# Shaping a minibinder against a DinB family protein

The target is a DinB family protein from Paenibacillus xylanilyticus.

Target sequence: MVNYNDERLIRLVKDMSAEELQFKGPAHDVNSTAQLLRHISVVLLHWVFRLQSQEVPAGYTEKYGPMFDADGKLPLIPDLTIQTWLQEHSSIREMFRSVCLSLQDHDLERVVPYENGEGAVIRWSLFHIADHCRHHYAHIVYLRRTYSEQFKG

Starting binder sequence: MLTIEELKKLVEEAFKEIKDPEAIMDASDEFIEENDIDFDDYYKVKTEFLDKHFGIKIDPMFYV

The two are predicted to dock like this:
């Protein structure tokens, strides 16, 4: 499993102010860094349980909120802080690491079902998890650049 | 801004010769830097390419 994405994501966001975390791009029409950070953590949490063929316990859903709001969009997280996110994400990442350490080579060929009735081989599910995080990292880089252009000289 | 049809063509051209899906993650970073993309449209196009060429099925939960 590639942990490099997680380390560089933390380096990117650790110095962001509350204003930068909530910035939704120059036109105010894209997900903010805060929304994306929560989303990355929640997606990883769902995989922790999916890889074990379990449902996410209701307590986690109450703590972190739903994956999508009633409109099918990422929930707004106006009070997210870097400190809170780091603590939450670190806990979830450790759970994920433990699940991955329990996987043997033959497990990588096992199929995990999605809610839509399709499924994926675990080998490619692990790739997809990494790619998803990396995609949102690129989005957050874009937000940092455009925030700097708009609000810093 | 690129349309979905333009994105599909450019993604095919940029990624078609890449045989290792991990290398696509690096190429994707470069693609995003070089092109004016909508992140949601691009993610759809990229994940469809991965499915077509590598059999990597996307969870609908991830397309945001």
């Amino acid at each position: 499993m590639v942990n490099y994405n997680d380390e560089r994501l933390i380096r990117l966001v650790k110095d962001m102010s509350a204003e930068e975390l909530q910035f939704k791009g120059p036109a105010h029409d894209v997900n903010s860094t805060a929304q994306l950070l929560r989303h990355i953590s929640v997606v990883l949490l769902h995989w922790v349980f999916r890889l074990q063929s379990q449902e996410v316990p209701a307590g986690y859903t109450e703590k972190y909120g739903p994956m999508f709001d009633a409109d099918g969009k990422l929930p707004l997280i106006p009070d997210l802080t870097i400190q809170t996110w780091l603590q939450e994400h670190s806990s979830i990442r450790e759970m994920f690491r433990s699940v991955c350490l329990s996987l043997q080579d033959h497990d990588l060929e096992r199929v995990v079902p999605y809610e839509n009735g399709e499924g994926a081989v675990i080998r490619w599910s692990l790739f997809h998890i990494a790619d998803h995080c990396r995609h949102h990292y690129a989005h957050i880089v874009y937000l940092r650049r455009t925030y700097s252009e708009q609000f810093k000289g | 801004m690129l349309t979905i049809e333009e994105l599909k063509k450019l993604v095919e051209e940029a990624f078609k010769e890449i045989k290792d899906p991990e290398a696509i993650m690096d190429a994707s970073d470069e693609f995003i830097e070089e092109n004016d993309i909508d992140f949601d449209d691009y993610y759809k196009v990229k994940t469809e390419f991965l499915d077509k060429h590598f059999g990597i099925k996307i969870d609908p939960m991830f397309y945001v």

All structures and binding outcomes here are computed, not measured.

## The F127 patch and the basic side chains

The first design changes the starting binder from P to V at position 21, L to V at 50 and K to M at 57. In this parent, P21 rests on target W124 and F127, L50 touches target F127, and K57 makes a backbone hydrogen bond with target Y114. In summary, the prediction is a large setback, and the parent stays. No reliable bound arrangement emerges; disturbed packing around target F127 is one possible cause.

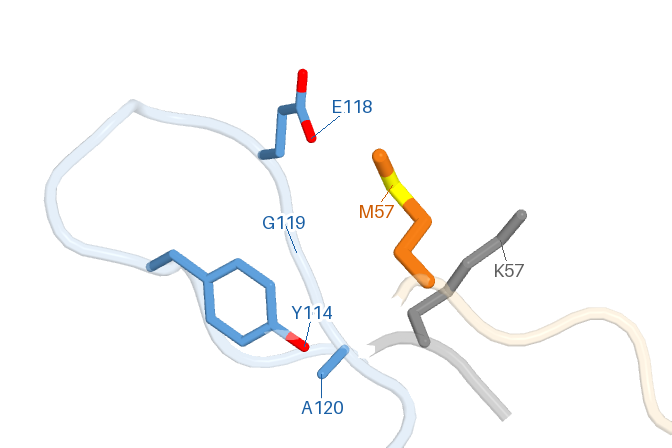
K to M at position 57, with the old side chain gray, the new one orange, and target Y114, E118, G119 and A120 blue. Throughout, dashed lines are the polar contacts of just the one model drawn; the description keeps to bonds found in a majority of the models.

The next design combines E to D at position 22, D to G at 29 and I to N at 56. Binder E22 touches target F127, D29 forms salt bridges with target R8 and R134, and I56 covers target W124 and F127. With these changes, the binder is expected to bind far less avidly, so they are dropped. Its placement is uncertain, but lost charge, a more flexible helix and a polar group on an aromatic patch could each contribute.

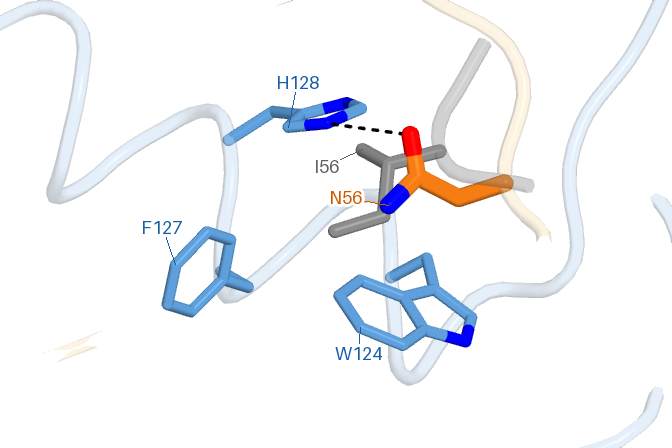
I to N at position 56, beside target W124, F127 and H128.

Another design makes D to W at position 29, replacing the partner of target R8 and R134, and P to Y at 60, where the binder's loop meets target N116. Introduced together, they severely compromise predicted affinity and are discarded. No dependable complex shows which bulky ring is responsible.

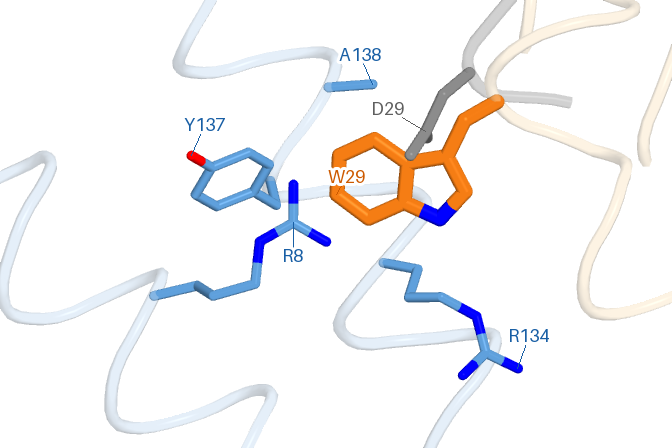
D to W at position 29, near target R8, R134, Y137 and A138.

## The histidine-rich surface and its charged neighbors

Next come D to E at position 29, Y to E at 43 and F to Y at 62. Binder D29 pairs with target R8 and R134, Y43 in helix 3 leans on target H135, and F62 in the terminal loop sits among target V43, W47, H128 and H132. Predicted binding afterward is stronger, and this design becomes the parent.

E29 keeps the bridge to target R8, and E43 hydrogen-bonds to target H135 despite approaching the target's acidic D131. Y62 hydrogen-bonds to target R50 and E115 and makes backbone hydrogen bonds with target H39, H132 and H136. This polar network may outweigh the loss of binder D59's bridge to target R50, though no single change can be credited.

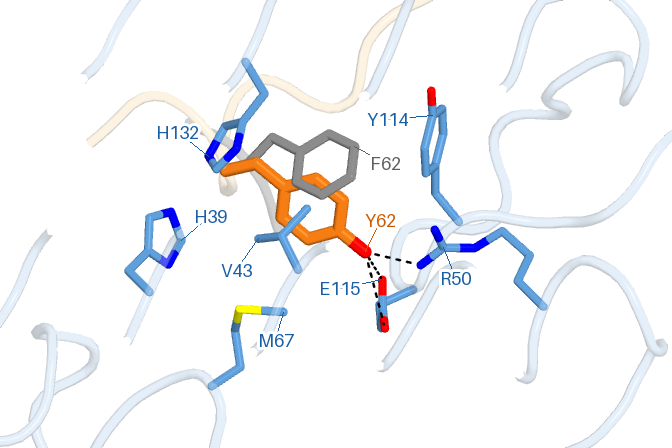
F to Y at position 62, among target H39, V43, R50, M67, Y114, E115 and H132.

Changing K to H at position 46 replaces a helix 3 lysine that forms a salt bridge with target D131. Predicted affinity declines from the parent, which is retained. H46 hydrogen-bonds to the same aspartate, while binder F39 loses contact with target H135. In this setting, a mostly neutral histidine may not repay the lost ion pair.

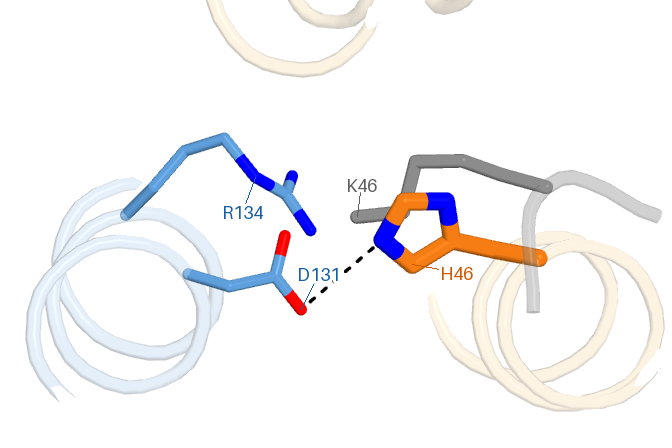
K to H at position 46, with target D131 and R134.

The change of E to Q at position 29 alters the helix 2 partner of target R8. The computed result is a setback, so E29 stays. Q29 only grazes target A138. Because the two side chains are similar in size, charge is probably what matters.

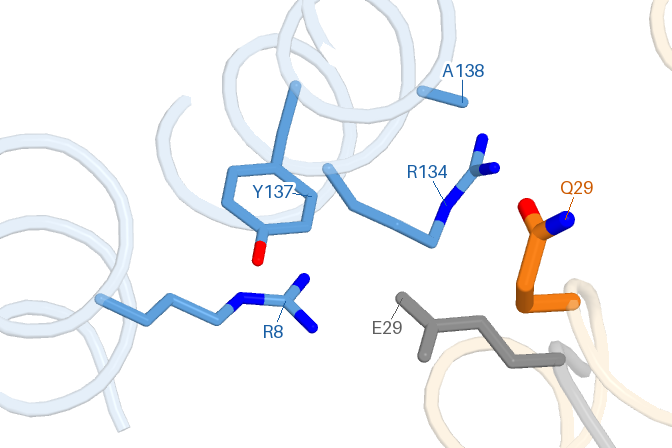
E to Q at position 29, near target R8, R134, Y137 and A138.

The following design makes Y to F at position 62 and Y to R at 63. Binder Y62 hydrogen-bonds to target R50 and E115, and Y63 to target D131 and the H132 backbone. With this pair, the binder is predicted to bind more avidly, and both changes are carried forward.

F62 preserves the backbone hydrogen bonds and nestles against target V43, H46, W47, R50 and M67. R63 forms a salt bridge with target D131, and binder D59 regains its bridge to target R50. Ring packing and charge pairing may both help.

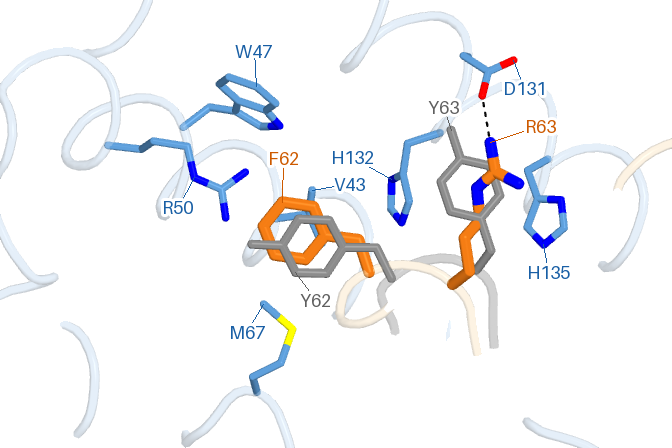
Y to F at position 62 and Y to R at 63, with target V43, W47, R50, M67, D131, H132 and H135.

At the binder's tip, R to I at position 63 accompanies V to I at 64. R63 engages target D131 and H135, while V64 fits against target H39, F68 and L74. These changes greatly compromise modelled affinity, and the parent stays. Without a trustworthy structure, the missing polar partner for target D131 and crowding at the tip remain guesses.

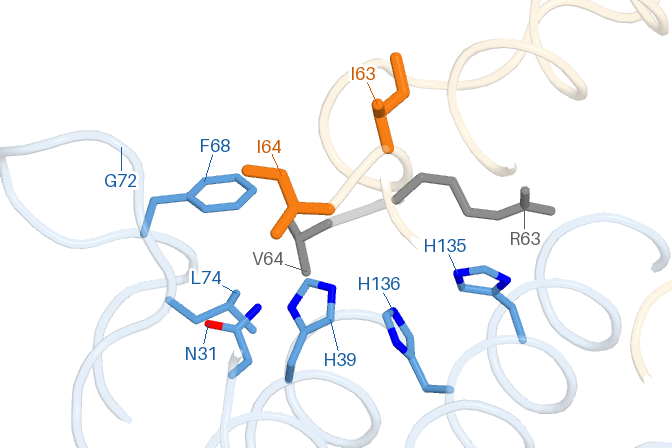
R to I at position 63 and V to I at 64, with target H39, F68, L74, H135 and H136.

Changing D to K at position 26 reverses a helix 2 charge paired with target R134. Predicted binding is much weaker, so D26 is kept. The binder finds no convincing placement, plausibly because lysine repels the arginine.

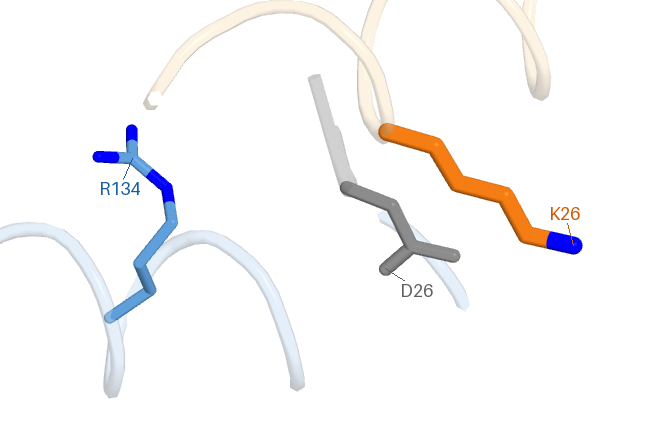
D to K at position 26, beside target R134.

The change of K to H at position 46 returns, again replacing a salt bridge to target D131, now in a parent carrying F62 and R63. Predicted affinity improves, and this design becomes the parent. H46 hydrogen-bonds to target D131, and binder E43 no longer sits close to that like charge. Binder R63 already pairs with the aspartate, perhaps making lysine dispensable, and this time binder F39 keeps its contact with target H135. The value of a change can depend on its neighbors.

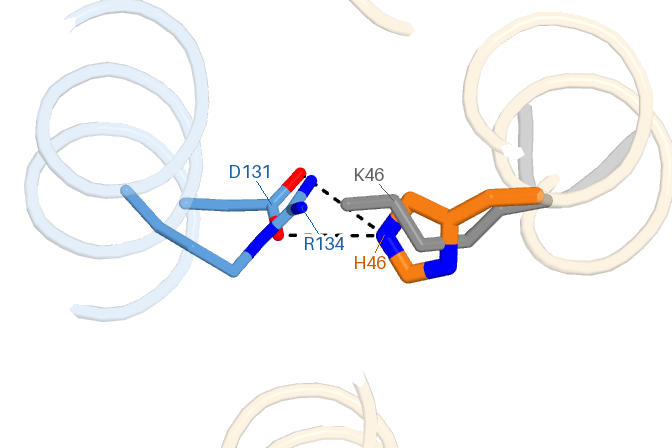
K to H at position 46, beside target D131 and R134.

## The helical face and the terminal loop

The next design changes E to M at position 22, where helix 2 touches target M1. The prediction amounts to a neutral change, and E22 stays. M22 reaches target L126, F127 and A130, but binder M25 loses its contact with target F127, suggesting that the methionines merely trade places.

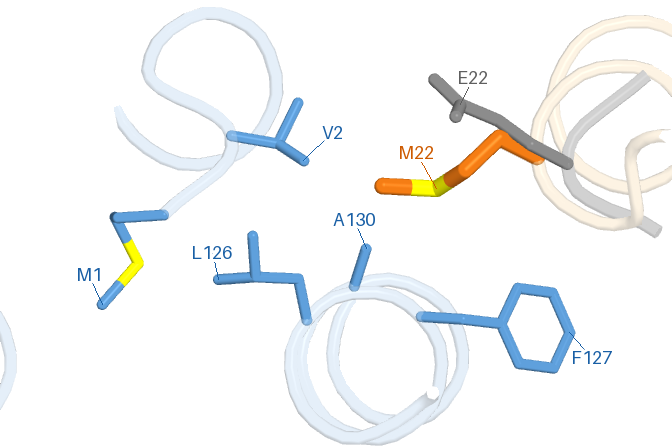
E to M at position 22, with target M1, V2, L126, F127 and A130.

Changing D to A at position 59 shortens a loop residue that pairs with target R50 and rests on target Y114. With alanine, the binder is expected to bind far less avidly, and the parent stays. No reliable complex emerges, but the result suggests that the carboxylate helps anchor the loop.

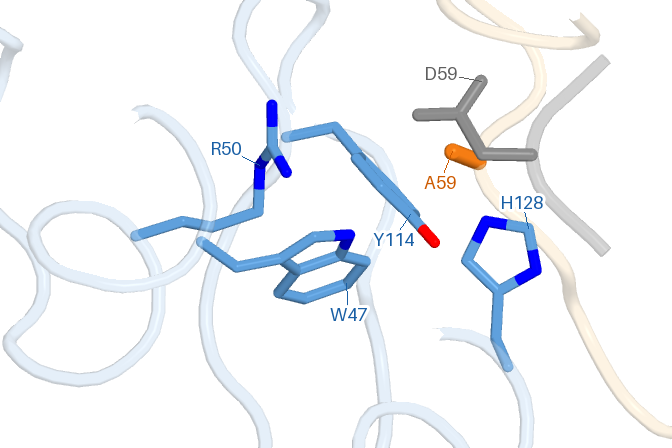
D to A at position 59, with target W47, R50, Y114 and H128.

Another design restores starting residues through E to D at position 29 and R to Y at 63, replacing the salt-bridge partners of target R8 and D131, respectively. Predicted affinity is roughly conserved, and the parent is retained. D29 still pairs with target R8, while Y63 hydrogen-bonds to target D131 and the H132 backbone. Hydrogen bonding apparently suffices here, so binder R63's charge cannot fully explain why histidine now suits position 46.

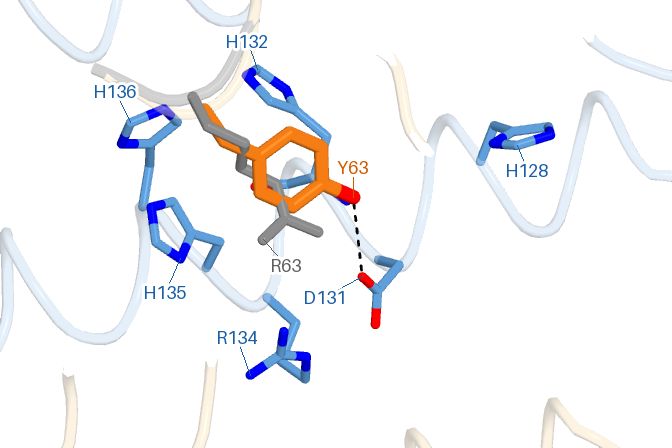
R to Y at position 63, with target D131, H132, R134 and H135.

The change of E to Q at position 43 neutralizes a side chain that now pairs with target R134 and hydrogen-bonds to target H135. Computed binding is much weaker, so E43 stays. Q43 still touches the histidine but makes neither polar interaction. Binder D26 picks up a bridge to target R134, apparently too little to compensate.

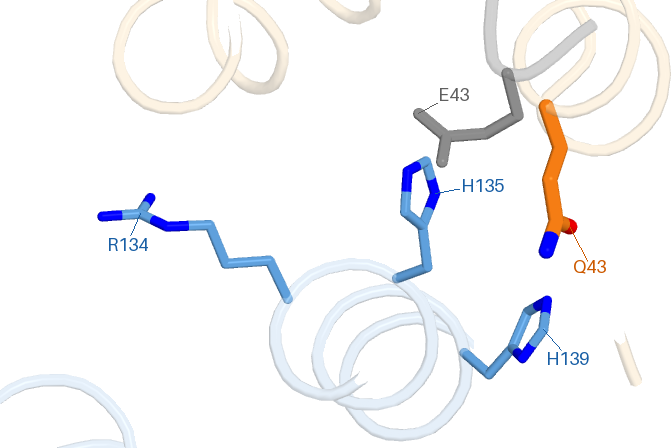
E to Q at position 43, with target R134, H135 and H139.

Next, E to T at position 43 is combined with V to T at 64. Binder E43 engages target R134 and H135, and V64 lies against target H39, F68 and L74. Predicted affinity falls far below that of the parent, which is kept. T43 merely touches target H135. T64 gains a backbone hydrogen bond with target N31 but keeps only target F68 as a packing partner. Losing the acid could explain the decline, leaving the cost of T64 uncertain.

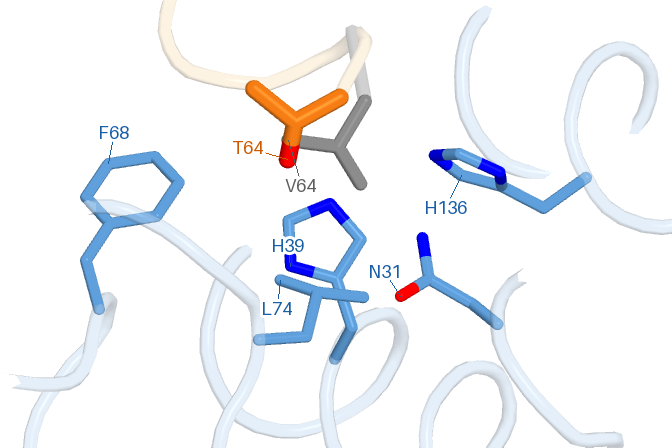
V to T at position 64, with target N31, H39, F68, L74 and H136.

A further design makes E to H at position 22, which touches target M1, and I to M at 56, which covers target W124 and F127. The prediction is a setback, and neither change is kept. H22 meets target F127 and M56 additionally reaches target H128, but binder F62 loses its backbone hydrogen bond with target H39, and binder M61 leaves target F68. The local gains may come at the expense of the loop's fit.

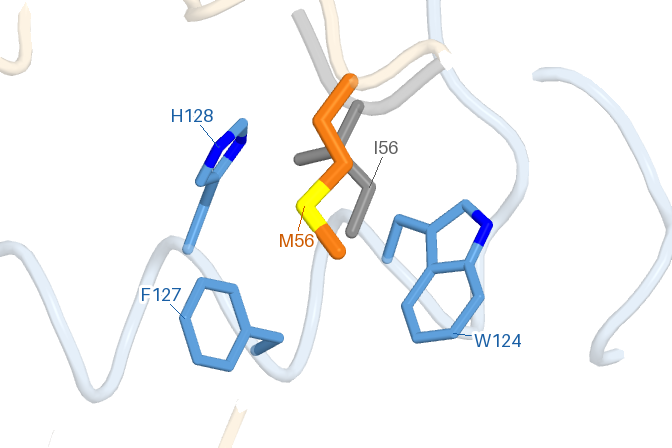
I to M at position 56, beside target W124, F127 and H128.

Changing L to F at position 50 and D to I at 59 replaces a leucine against target F127 and the acid paired with target R50. Together they are expected to make the binder bind far less avidly, so the parent stays. The complex cannot be modelled with confidence. As with alanine at 59, the missing carboxylate may be enough, so F50 cannot be judged separately.

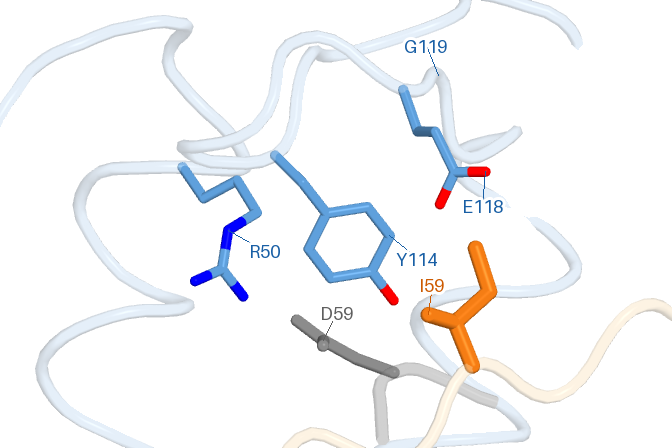
D to I at position 59, with target R50, Y114, E118 and G119.

## The interface as a whole

The best design overall is: MLTIEELKKLVEEAFKEIKDPEAIMDASEEFIEENDIDFDDYEKVHTEFLDKHFGIKIDPMFRV

It carries D to E at position 29, Y to E at 43, K to H at 46 and Y to R at 63, with position 62 back to F. Its interface is confidently modelled, and it is predicted to bind far better than the starting binder.

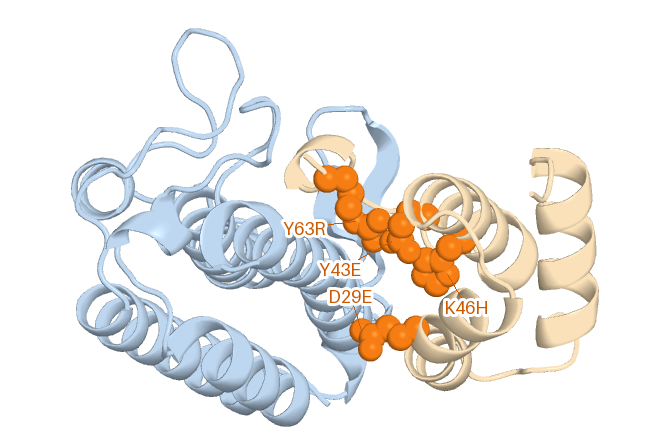
The whole final complex, with the target pale blue, the binder pale orange and side chains that differ from the start as orange spheres.

The predictions favor acids facing the target's arginines: D or E at binder position 29 for R8, E at 43 for R134, and D at 59 for R50. Around target D131, they favor polar partners, with R or Y at binder position 63 and H at 46, the latter seen to help only alongside binder F62 and R63.

Nonpolar residues carry much of the remaining interface. Binder P21, M25, L50 and I56 surround target F127, while binder M61, F62 and V64 seat the loop, although none of these is changed in isolation. The predictions argue against neutralizing positions 29, 43 or 59, placing a positive charge at 26, or adding local contacts that unseat the loop.